# Tuning a nanobody against an Lrp/AsnC family regulator

The target is an Lrp/AsnC family transcriptional regulator from a Candidatus Bathyarchaeota archaeon.

Target sequence, possibly a single domain: MVRACILMKVIPIRLTKVLETLRGMSGVAKCYPVYGRFDIVCFVEAESNEDVARISAEINRIDGVRSTETLVEA

Starting nanobody, numbered sequentially along its chain: QVQLVESGGGLVQAGGSLRLSCAASGFTGSIATMAWYRQAPGKEREWVAAIYIDFGEIKYADSVKGRFTISRDNAKNTVYLQMNSLKPEDTAVYYCYVFSSDVYWGQGTQVTVSA

In silico complex, binder last:
Amino acid sequence: MVRACILMKVIPIRLTKVLETLRGMSGVAKCYPVYGRFDIVCFVEAESNEDVARISAEINRIDGVRSTETLVEA
Amino acid sequence: QVQLVESGGGLVQAGGSLRLSCAASGFTGSIATMAWYRQAPGKEREWVAAIYIDFGEIKYADSVKGRFTISRDNAKNTVYLQMNSLKPEDTAVYYCYVFSSDVYWGQGTQVTVSA
Repeated sequence: MVRACILMKVIPIRLTKVLETLRGMSGVAKCYPVYGRFDIVCFVEAESNEDVARISAEINRIDGVRSTETLVEA
Repeated sequence: QVQLVESGGGLVQAGGSLRLSCAASGFTGSIATMAWYRQAPGKEREWVAAIYIDFGEIKYADSVKGRFTISRDNAKNTVYLQMNSLKPEDTAVYYCYVFSSDVYWGQGTQVTVSA
């Protein structure tokens, strides 16, 4: 099991829908809207680093996600 | 307008086989992932198998490797789960999962494996 945190910036009017999509996705353990440089923090549990990359790619397909940064547990 | 229609569930004796189907329609963009999950009574939904279309990869949970085969019909946006050598532990509601730019879950089809 690989743990990761995916930070994202989202279009503001899409925030709630992006959260709904994230919460329904496979591999997303939890996610929260946040205040600061990013708009959402998303905690991911995956089988491998390759699976984290796939989850990140799926997140970038979500309408309203502007950018992501991925932090993988050391 | 997006619809996922699962079928193929039922009652089967241990050692038997079932083939589940999930027909996906109403999508305007490309599908990135098609997968199957299951949920047994009193348990959390667990991943069973996936086709990661963007990556050309197929993956299985350890508990089903060698017994289950996931496939899709390229022309119909239909994903299948061939379940062989079924065990009572495979009893669950099986859910289709599709990802494009949003996540879609089917309503589920019951699989019951009797001893």

All structures and outcomes here are computed predictions, and none has been tested by experiment.

## Round 1: F55Y/G56D/E57T/S101N

In the binder's CDR2, Phe55 rests against target Arg54, Glu57 forms a salt bridge with it, and Gly56 has no consistent partner. Ser101 in CDR3 grazes target Thr21, Arg61, Ile62 and Asp63.

With all four replaced, the design ranks higher and becomes the reference, the basis for further substitutions. Tyr55 keeps the packing, Asn101 grazes target residues 61 to 63, and Asp56 and Thr57 make no lasting contact. The Glu57 salt bridge appears dispensable, but the contacts do not explain the gain or single out its source.

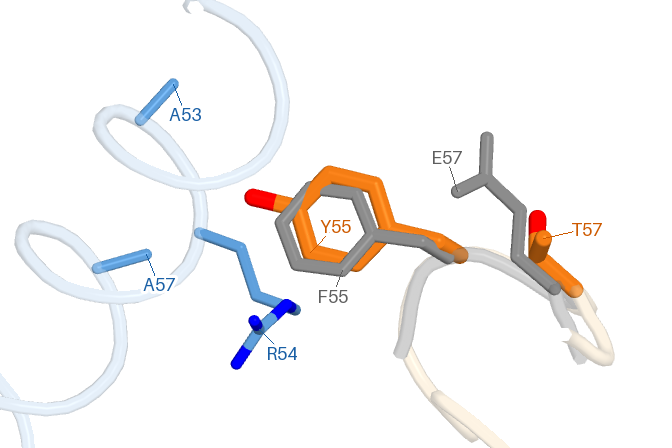
F55Y and E57T near target Ala53, Arg54 and Ala57, with old side chains gray, new ones orange and target residues blue. Throughout, dashed lines are the polar contacts of just the one model drawn; only those that persist from model to model count as bonds in the text.

## Round 2: N101I

Isoleucine replaces the binder's new Asn101, which brushes target Arg61, Ile62 and Asp63 where a helix gives way to a loop.

Predicted binding is much weaker, and the variant cannot be placed reliably on the target. Such light contacts hardly explain the loss, although a branched, nonpolar side chain may disturb the shape of CDR3. Asn101 stays.

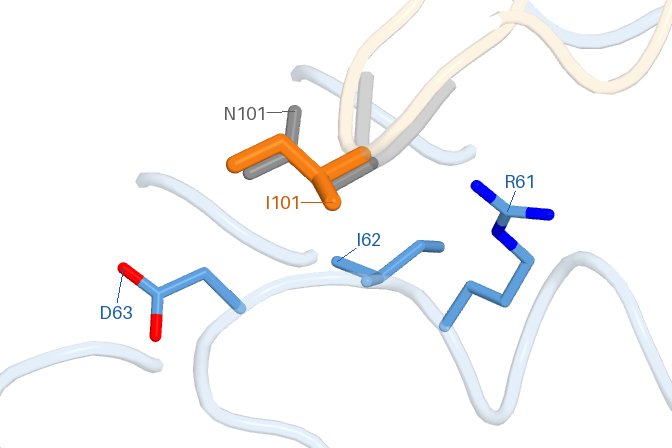
N101I beside target Arg61, Ile62 and Asp63.

## Round 3: I31M/A32K/T33Y/Y52F

In CDR1, Ile31 grazes target Arg61, Ala32 packs against it, and Thr33 hydrogen-bonds to target Glu58. Tyr52 in CDR2 lies against target Arg54.

This combination ranks far worse and is dropped, with no dependable binding geometry. Lysine may be repelled by the target's Arg61, and tyrosine may be too long to reproduce threonine's hydrogen bond, but the four effects cannot be separated.

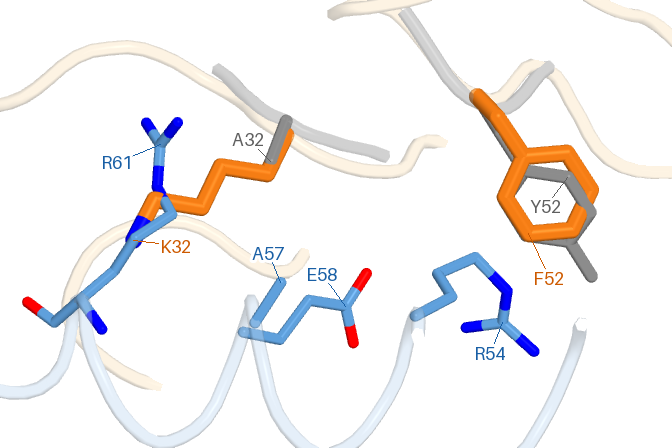
Y52F and A32K overlaid on the reference pose, with target Arg54, Ala57, Glu58 and Arg61.

## Round 4: Y52S/Y55Q/F99P/D102S

The binder's Tyr52 and Tyr55 both lean on target Arg54. In CDR3, Phe99 contacts target Met25, Glu58 and Arg61, while Asp102 packs against target Thr21 and hydrogen-bonds to it.

Predicted affinity is far lower, so the reference stands. The variant's placement is uncertain. Removing three aromatic rings probably strips away much of the packing surface, and proline may also distort the CDR3 backbone.

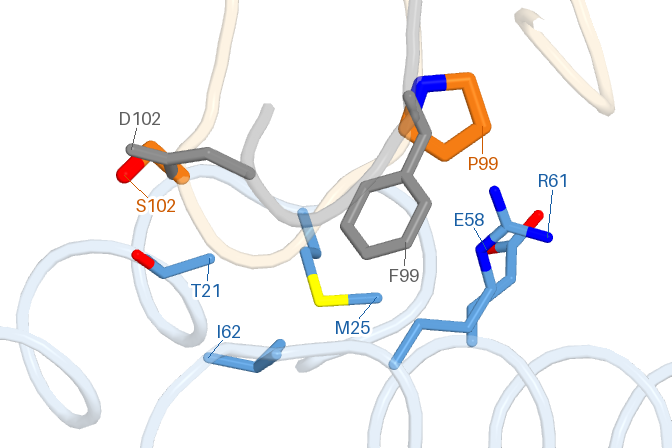
F99P and D102S on the reference pose, with target Thr21, Met25, Glu58, Arg61 and Ile62.

## Round 5: Y97F

Tyr97, at the base of CDR3, sits against Ser26 in a target loop. Phenylalanine keeps the ring and removes only the hydroxyl.

The substitution is predicted to destabilize the complex severely and is rejected. No trustworthy pose emerges. Tyr97 hydrogen-bonds to the backbone of target Ser26 in the starting design, which suggests a role for the hydroxyl, but the current reference shows only packing, so that explanation is tentative.

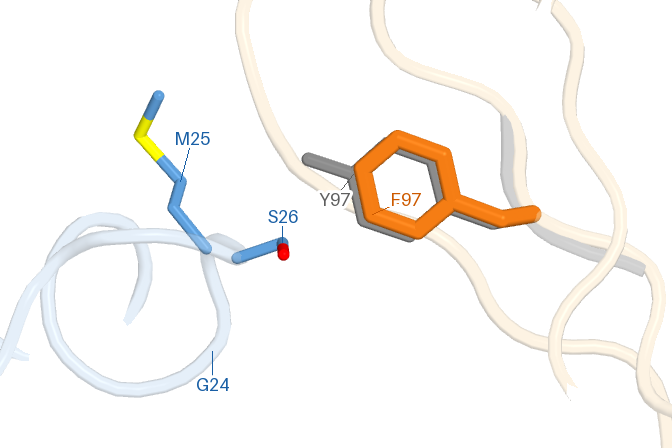
Y97F superposed on the reference pose, near target Gly24, Met25 and Ser26.

## Round 6: A32E/K59T

Ala32 of CDR1 touches target Arg61, and Lys59 of CDR2 forms a salt bridge with target Asp51.

The double variant ranks far lower, lacks a well-defined pose and is set aside. Threonine cannot maintain the salt bridge, and glutamate may be too large for alanine's place. Either change could account for the result.

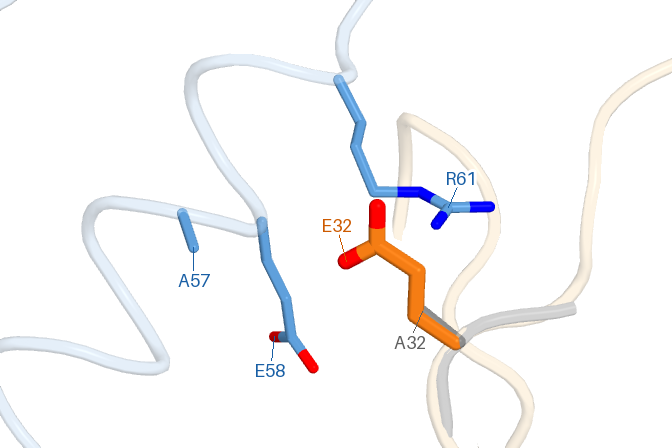
A32E on the reference pose, beside target Ala57, Glu58 and Arg61.

## Round 7: T33F/Y52F/Y97H/D102K

These substitutions span all three binder loops. Thr33 and Asp102 hydrogen-bond to target Glu58 and Thr21, respectively, while Tyr52 and Tyr97 rest on target Arg54 and Ser26.

Predicted binding weakens greatly, and the reference is retained. With no reliable structure, only general chemistry offers reasons: phenylalanine lacks threonine's hydroxyl, and lysine reverses a charge that pairs with target Lys17 in the starting design.

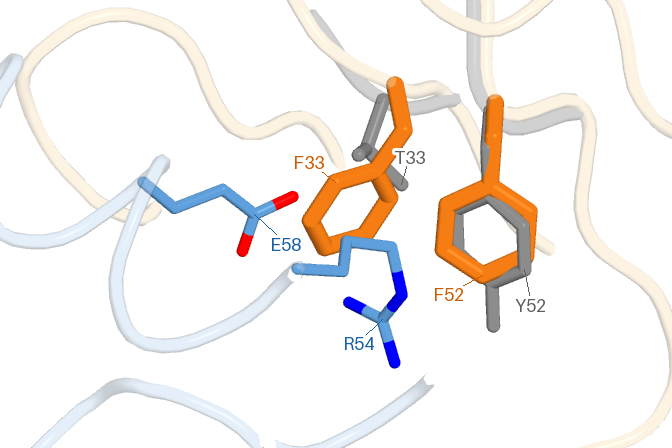
Y52F and T33F overlaid on the reference pose, with target Arg54 and Glu58.

## Round 8: Y55M/S100I

Tyr55 in CDR2 packs against target Arg54. Ser100 in CDR3 makes a backbone hydrogen bond to target Arg61.

Predicted binding is stronger, and both substitutions enter the reference. Met55 touches target Glu50 as well as Arg54, while Ile100 preserves the backbone bond. Elsewhere, binder Ala32 gains contact with target Glu58, whereas Tyr97 and Val103 lose their packing against target Ser26 and Thr21, respectively. Flexible methionine may follow the helix surface better than a rigid ring, although isoleucine could equally supply the gain.

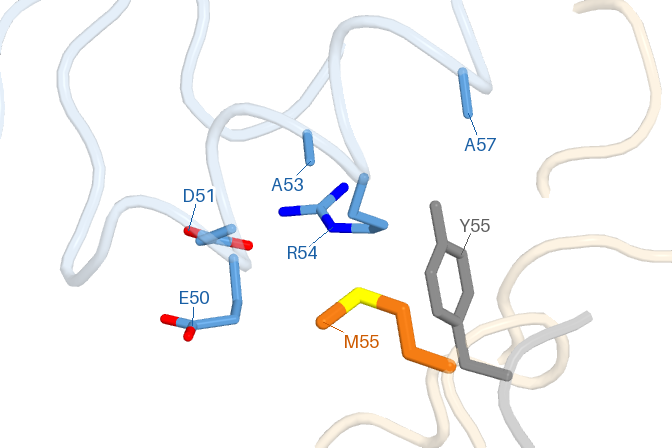
Y55M among target Glu50, Asp51, Ala53, Arg54 and Ala57.

## Round 9: A32Y

Tyrosine replaces Ala32 of CDR1, which now nestles against target Glu58 and Arg61.

The variant ranks much worse, so alanine remains. Tyr32 still touches target Arg61 but no longer packs against Glu58. Target Arg61 also loses its hydrogen bonds with binder Ser30 and its packing with binder Phe99. The large ring probably crowds the site, costing its neighbors their contacts.

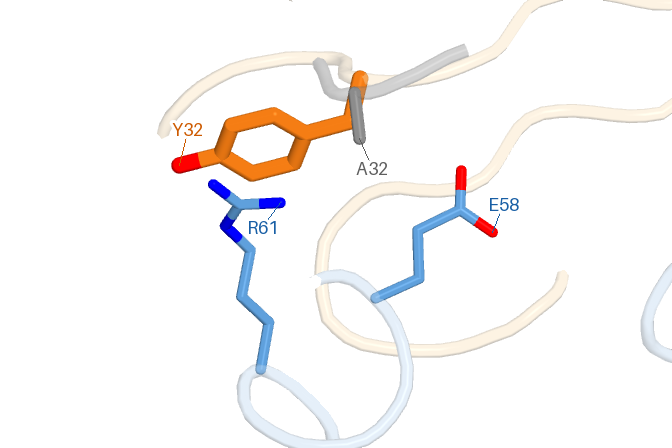
A32Y next to target Glu58 and Arg61.

## Round 10: T33A/D54E/Y97H/D102E

Binder Thr33 hydrogen-bonds to target Glu58, Asp54 pairs with target Arg61, and Tyr97 now only skims target residues 24 to 26. Binder Asp102 engages target Thr21 and forms a salt bridge with target Lys17.

Predicted affinity falls sharply, and none of the four is kept. The binding geometry is unresolved. Both acidic substitutions preserve charge, but their extra length may misplace the carboxylates. The changes at 33 and 97 could matter just as much.

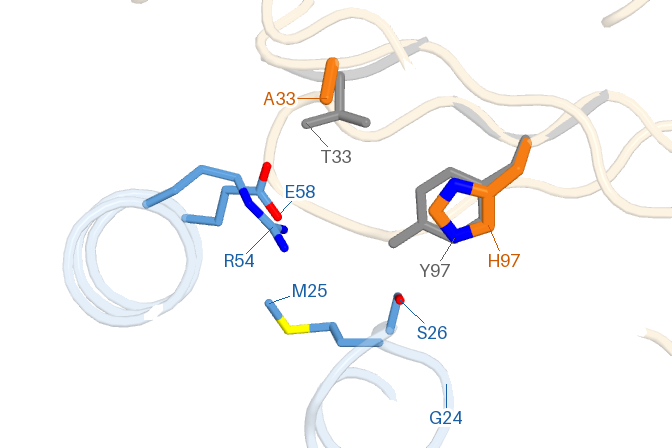
Y97H and T33A on the reference pose, with target Gly24, Met25, Ser26, Arg54 and Glu58.

## Round 11: V103I

Val103 in CDR3 lies against target Gly24 and Met25, at the end of a helix. Isoleucine adds one carbon while keeping the branched shape.

This change is predicted to stabilize the complex and is carried forward. Ile103 has the same partners, and binder Ala32 loses its packing against target Glu58. The contacts reveal no obvious gain, but the longer side chain may better fill the space beside the target's glycine.

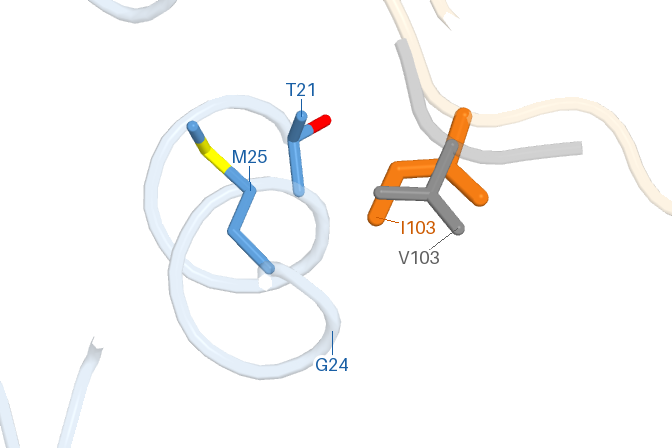
V103I with target Thr21, Gly24 and Met25.

## Round 12: N101M

Methionine takes the place of Asn101 in CDR3, which remains in light contact with target Arg61, Ile62 and Asp63.

The design ranks far below the reference and is discarded. The binder shifts, Met101 finds no stable partner, and Ile100 loses its backbone hydrogen bond to target Arg61. Together with N101I, this suggests that a small polar residue here supports the loop's conformation in a way that hydrophobic ones, branched or not, do not.

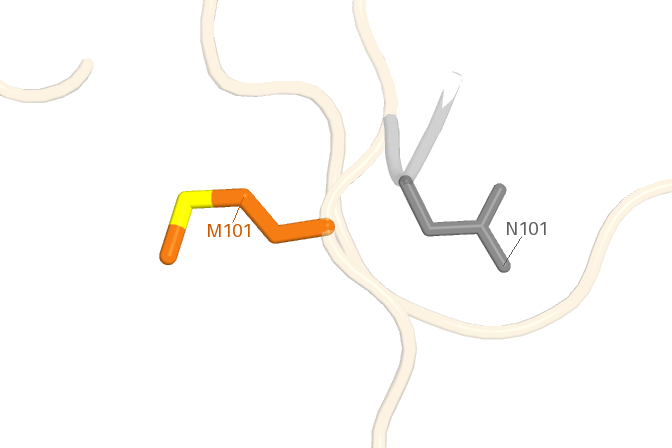
N101M, with the reference binder superposed on the variant's pose and no target residue near enough to draw.

## Round 13: D54Y

The binder's Asp54, in CDR2, forms a salt bridge with target Arg61. Tyrosine exchanges its charge for an aromatic surface.

Predicted binding is far weaker, and aspartate is kept. Tyr54 packs against target Ala57 and Arg61, and binder Lys59 gains a salt bridge with target Glu50. These new contacts apparently cannot make up for losing a compact negative charge beside the arginine.

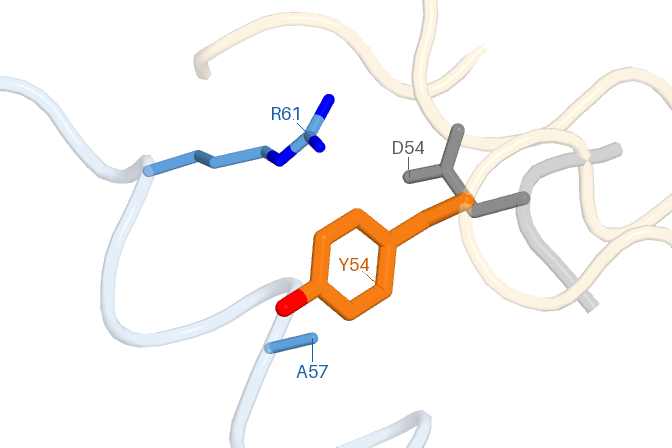
D54Y beside target Ala57 and Arg61.

## Round 14: S30Y/I31D

Ser30 in CDR1 hydrogen-bonds to target Arg61 through both backbone and side chain, and neighboring Ile31 grazes the same residue.

The pair ranks much lower and is not adopted. No convincing arrangement of the complex appears. Tyrosine probably carries its hydroxyl too far out to replace serine's, while aspartate may remove hydrophobic support from the loop. Neither effect is isolated.

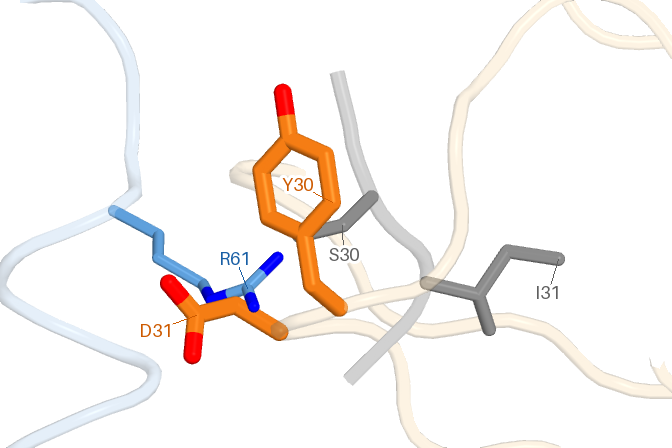
S30Y and I31D overlaid on the reference pose, near target Arg61.

## Round 15: Y52A

Alanine trims away the ring of Tyr52 in CDR2, which rests on target Arg54.

A large drop in predicted affinity follows, leaving the pose uncertain and the reference unchanged. An aromatic ring offers a broad face to arginine's long side chain, and a methyl group probably cannot reach it. This substitution stands alone, so it ties the loss to Tyr52, though it does not distinguish ring from hydroxyl.

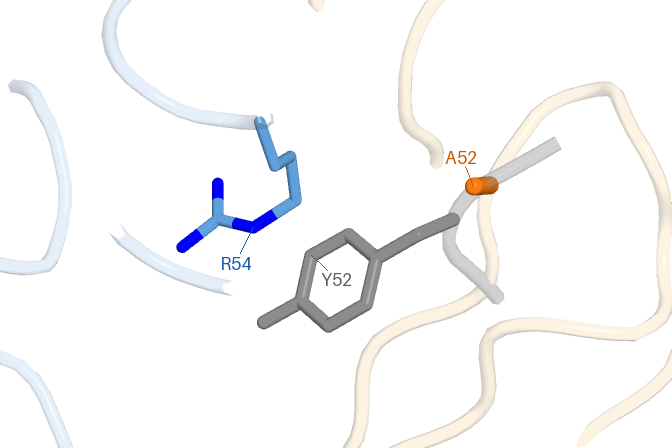
Y52A next to target Arg54.

## Round 16: A32E

Glutamate again replaces Ala32 of CDR1, which contacts target Arg61, this time with binder Lys59 intact.

The variant ranks far worse and has no credible pose, so Ala32 stays. An acid beside an arginine might seem attractive, yet glutamate and tyrosine each fare badly alone, as does a combination containing lysine. Limited space is the simplest inference that fits all three.

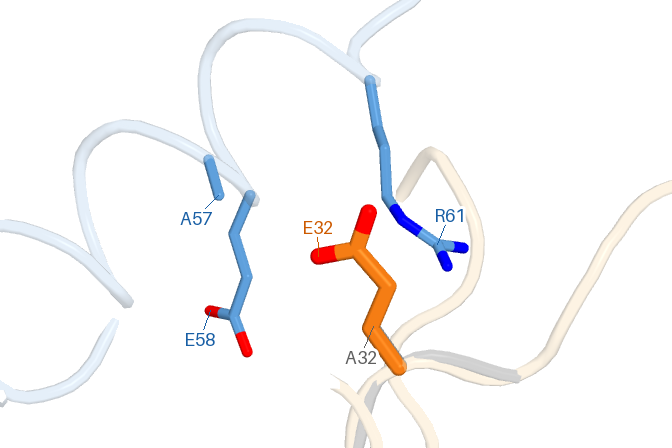
A32E superposed on the reference pose, with target Ala57, Glu58 and Arg61.

## Round 17: K59H

Lys59 in CDR2 pairs with target Asp51. Histidine is shorter and mostly uncharged at neutral pH.

Predicted binding is weaker, though the loss is smaller than for D54Y, and lysine is retained. His59 makes no persistent target contact, while binder Phe99 gains packing against target Thr21. The missing salt bridge is the likely cost, suggesting a useful but secondary interaction.

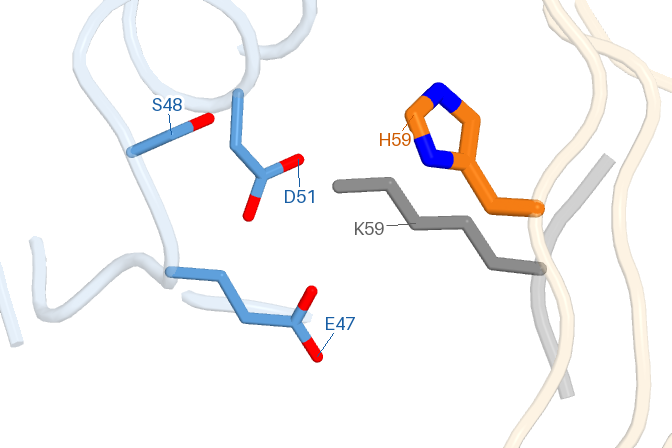
K59H near target Glu47, Ser48 and Asp51.

## Round 18: S30D/I31F/Y52K/N101E

Binder Ser30 hydrogen-bonds to target Arg61, which Ile31 also brushes. Binder Tyr52 packs against target Arg54, and Asn101 skims target residues 61 to 63.

Together, the substitutions are predicted to destabilize the complex greatly, and the reference holds. The binder cannot be positioned with confidence. Lys52 would replace a ring with a like charge beside target Arg54, and Glu101 might repel target Asp63, but no single cause can be assigned.

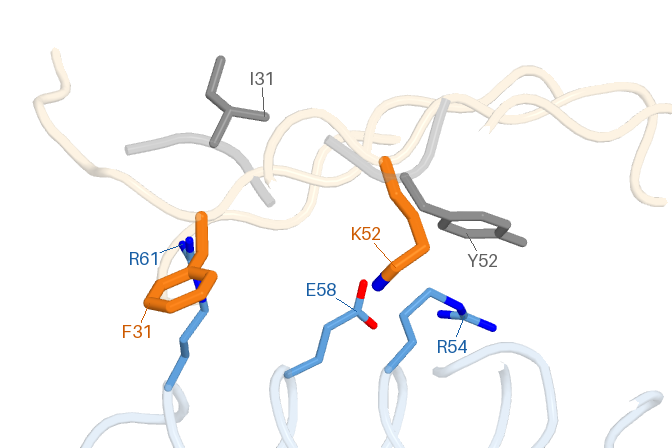
Y52K and I31F on the reference pose, with target Arg54, Glu58 and Arg61.

## The final design and what the target favors

The best design is the reference established in round 11. It carries F55M/G56D/E57T/S100I/S101N/V103I, ranks far higher than the starting nanobody and has a confidently predicted interface.

Final sequence: QVQLVESGGGLVQAGGSLRLSCAASGFTGSIATMAWYRQAPGKEREWVAAIYIDMDTIKYADSVKGRFTISRDNAKNTVYLQMNSLKPEDTAVYYCYVFINDIYWGQGTQVTVSA

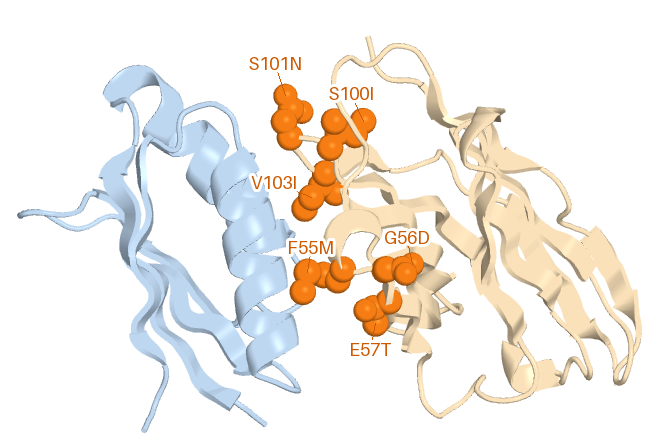
The whole final complex, with the target pale blue, the binder pale orange and side chains that differ from the start as orange spheres.

The predictions favor a binder that surrounds target Arg61 with compact partners: a hydrogen-bonding Ser30, a small Ala32 and a negatively charged Asp54, joined by the backbone of residue 100. Target Arg54 is best covered by the binder's aromatic Tyr52, with Met55 alongside, and binder Lys59 adds a supporting salt bridge to target Asp51.

In CDR3, the favored design sets hydrophobic Phe99 against target Met25 and Glu58, and Ile103 against target Gly24 and Met25. Binder Asp102 engages target Lys17 and Thr21, while Thr33 in CDR1 hydrogen-bonds to target Glu58. Binder positions 33, 99 and 102 are varied only in combinations, so their individual requirements are less certain.

The predictions disfavor bulk at binder position 32, truncation of Tyr52 and removal of the charges at 54 or 59. They also argue against hydrophobic residues at 101 and against losing the Tyr97 hydroxyl, showing that a residue with little target contact is not necessarily free to change.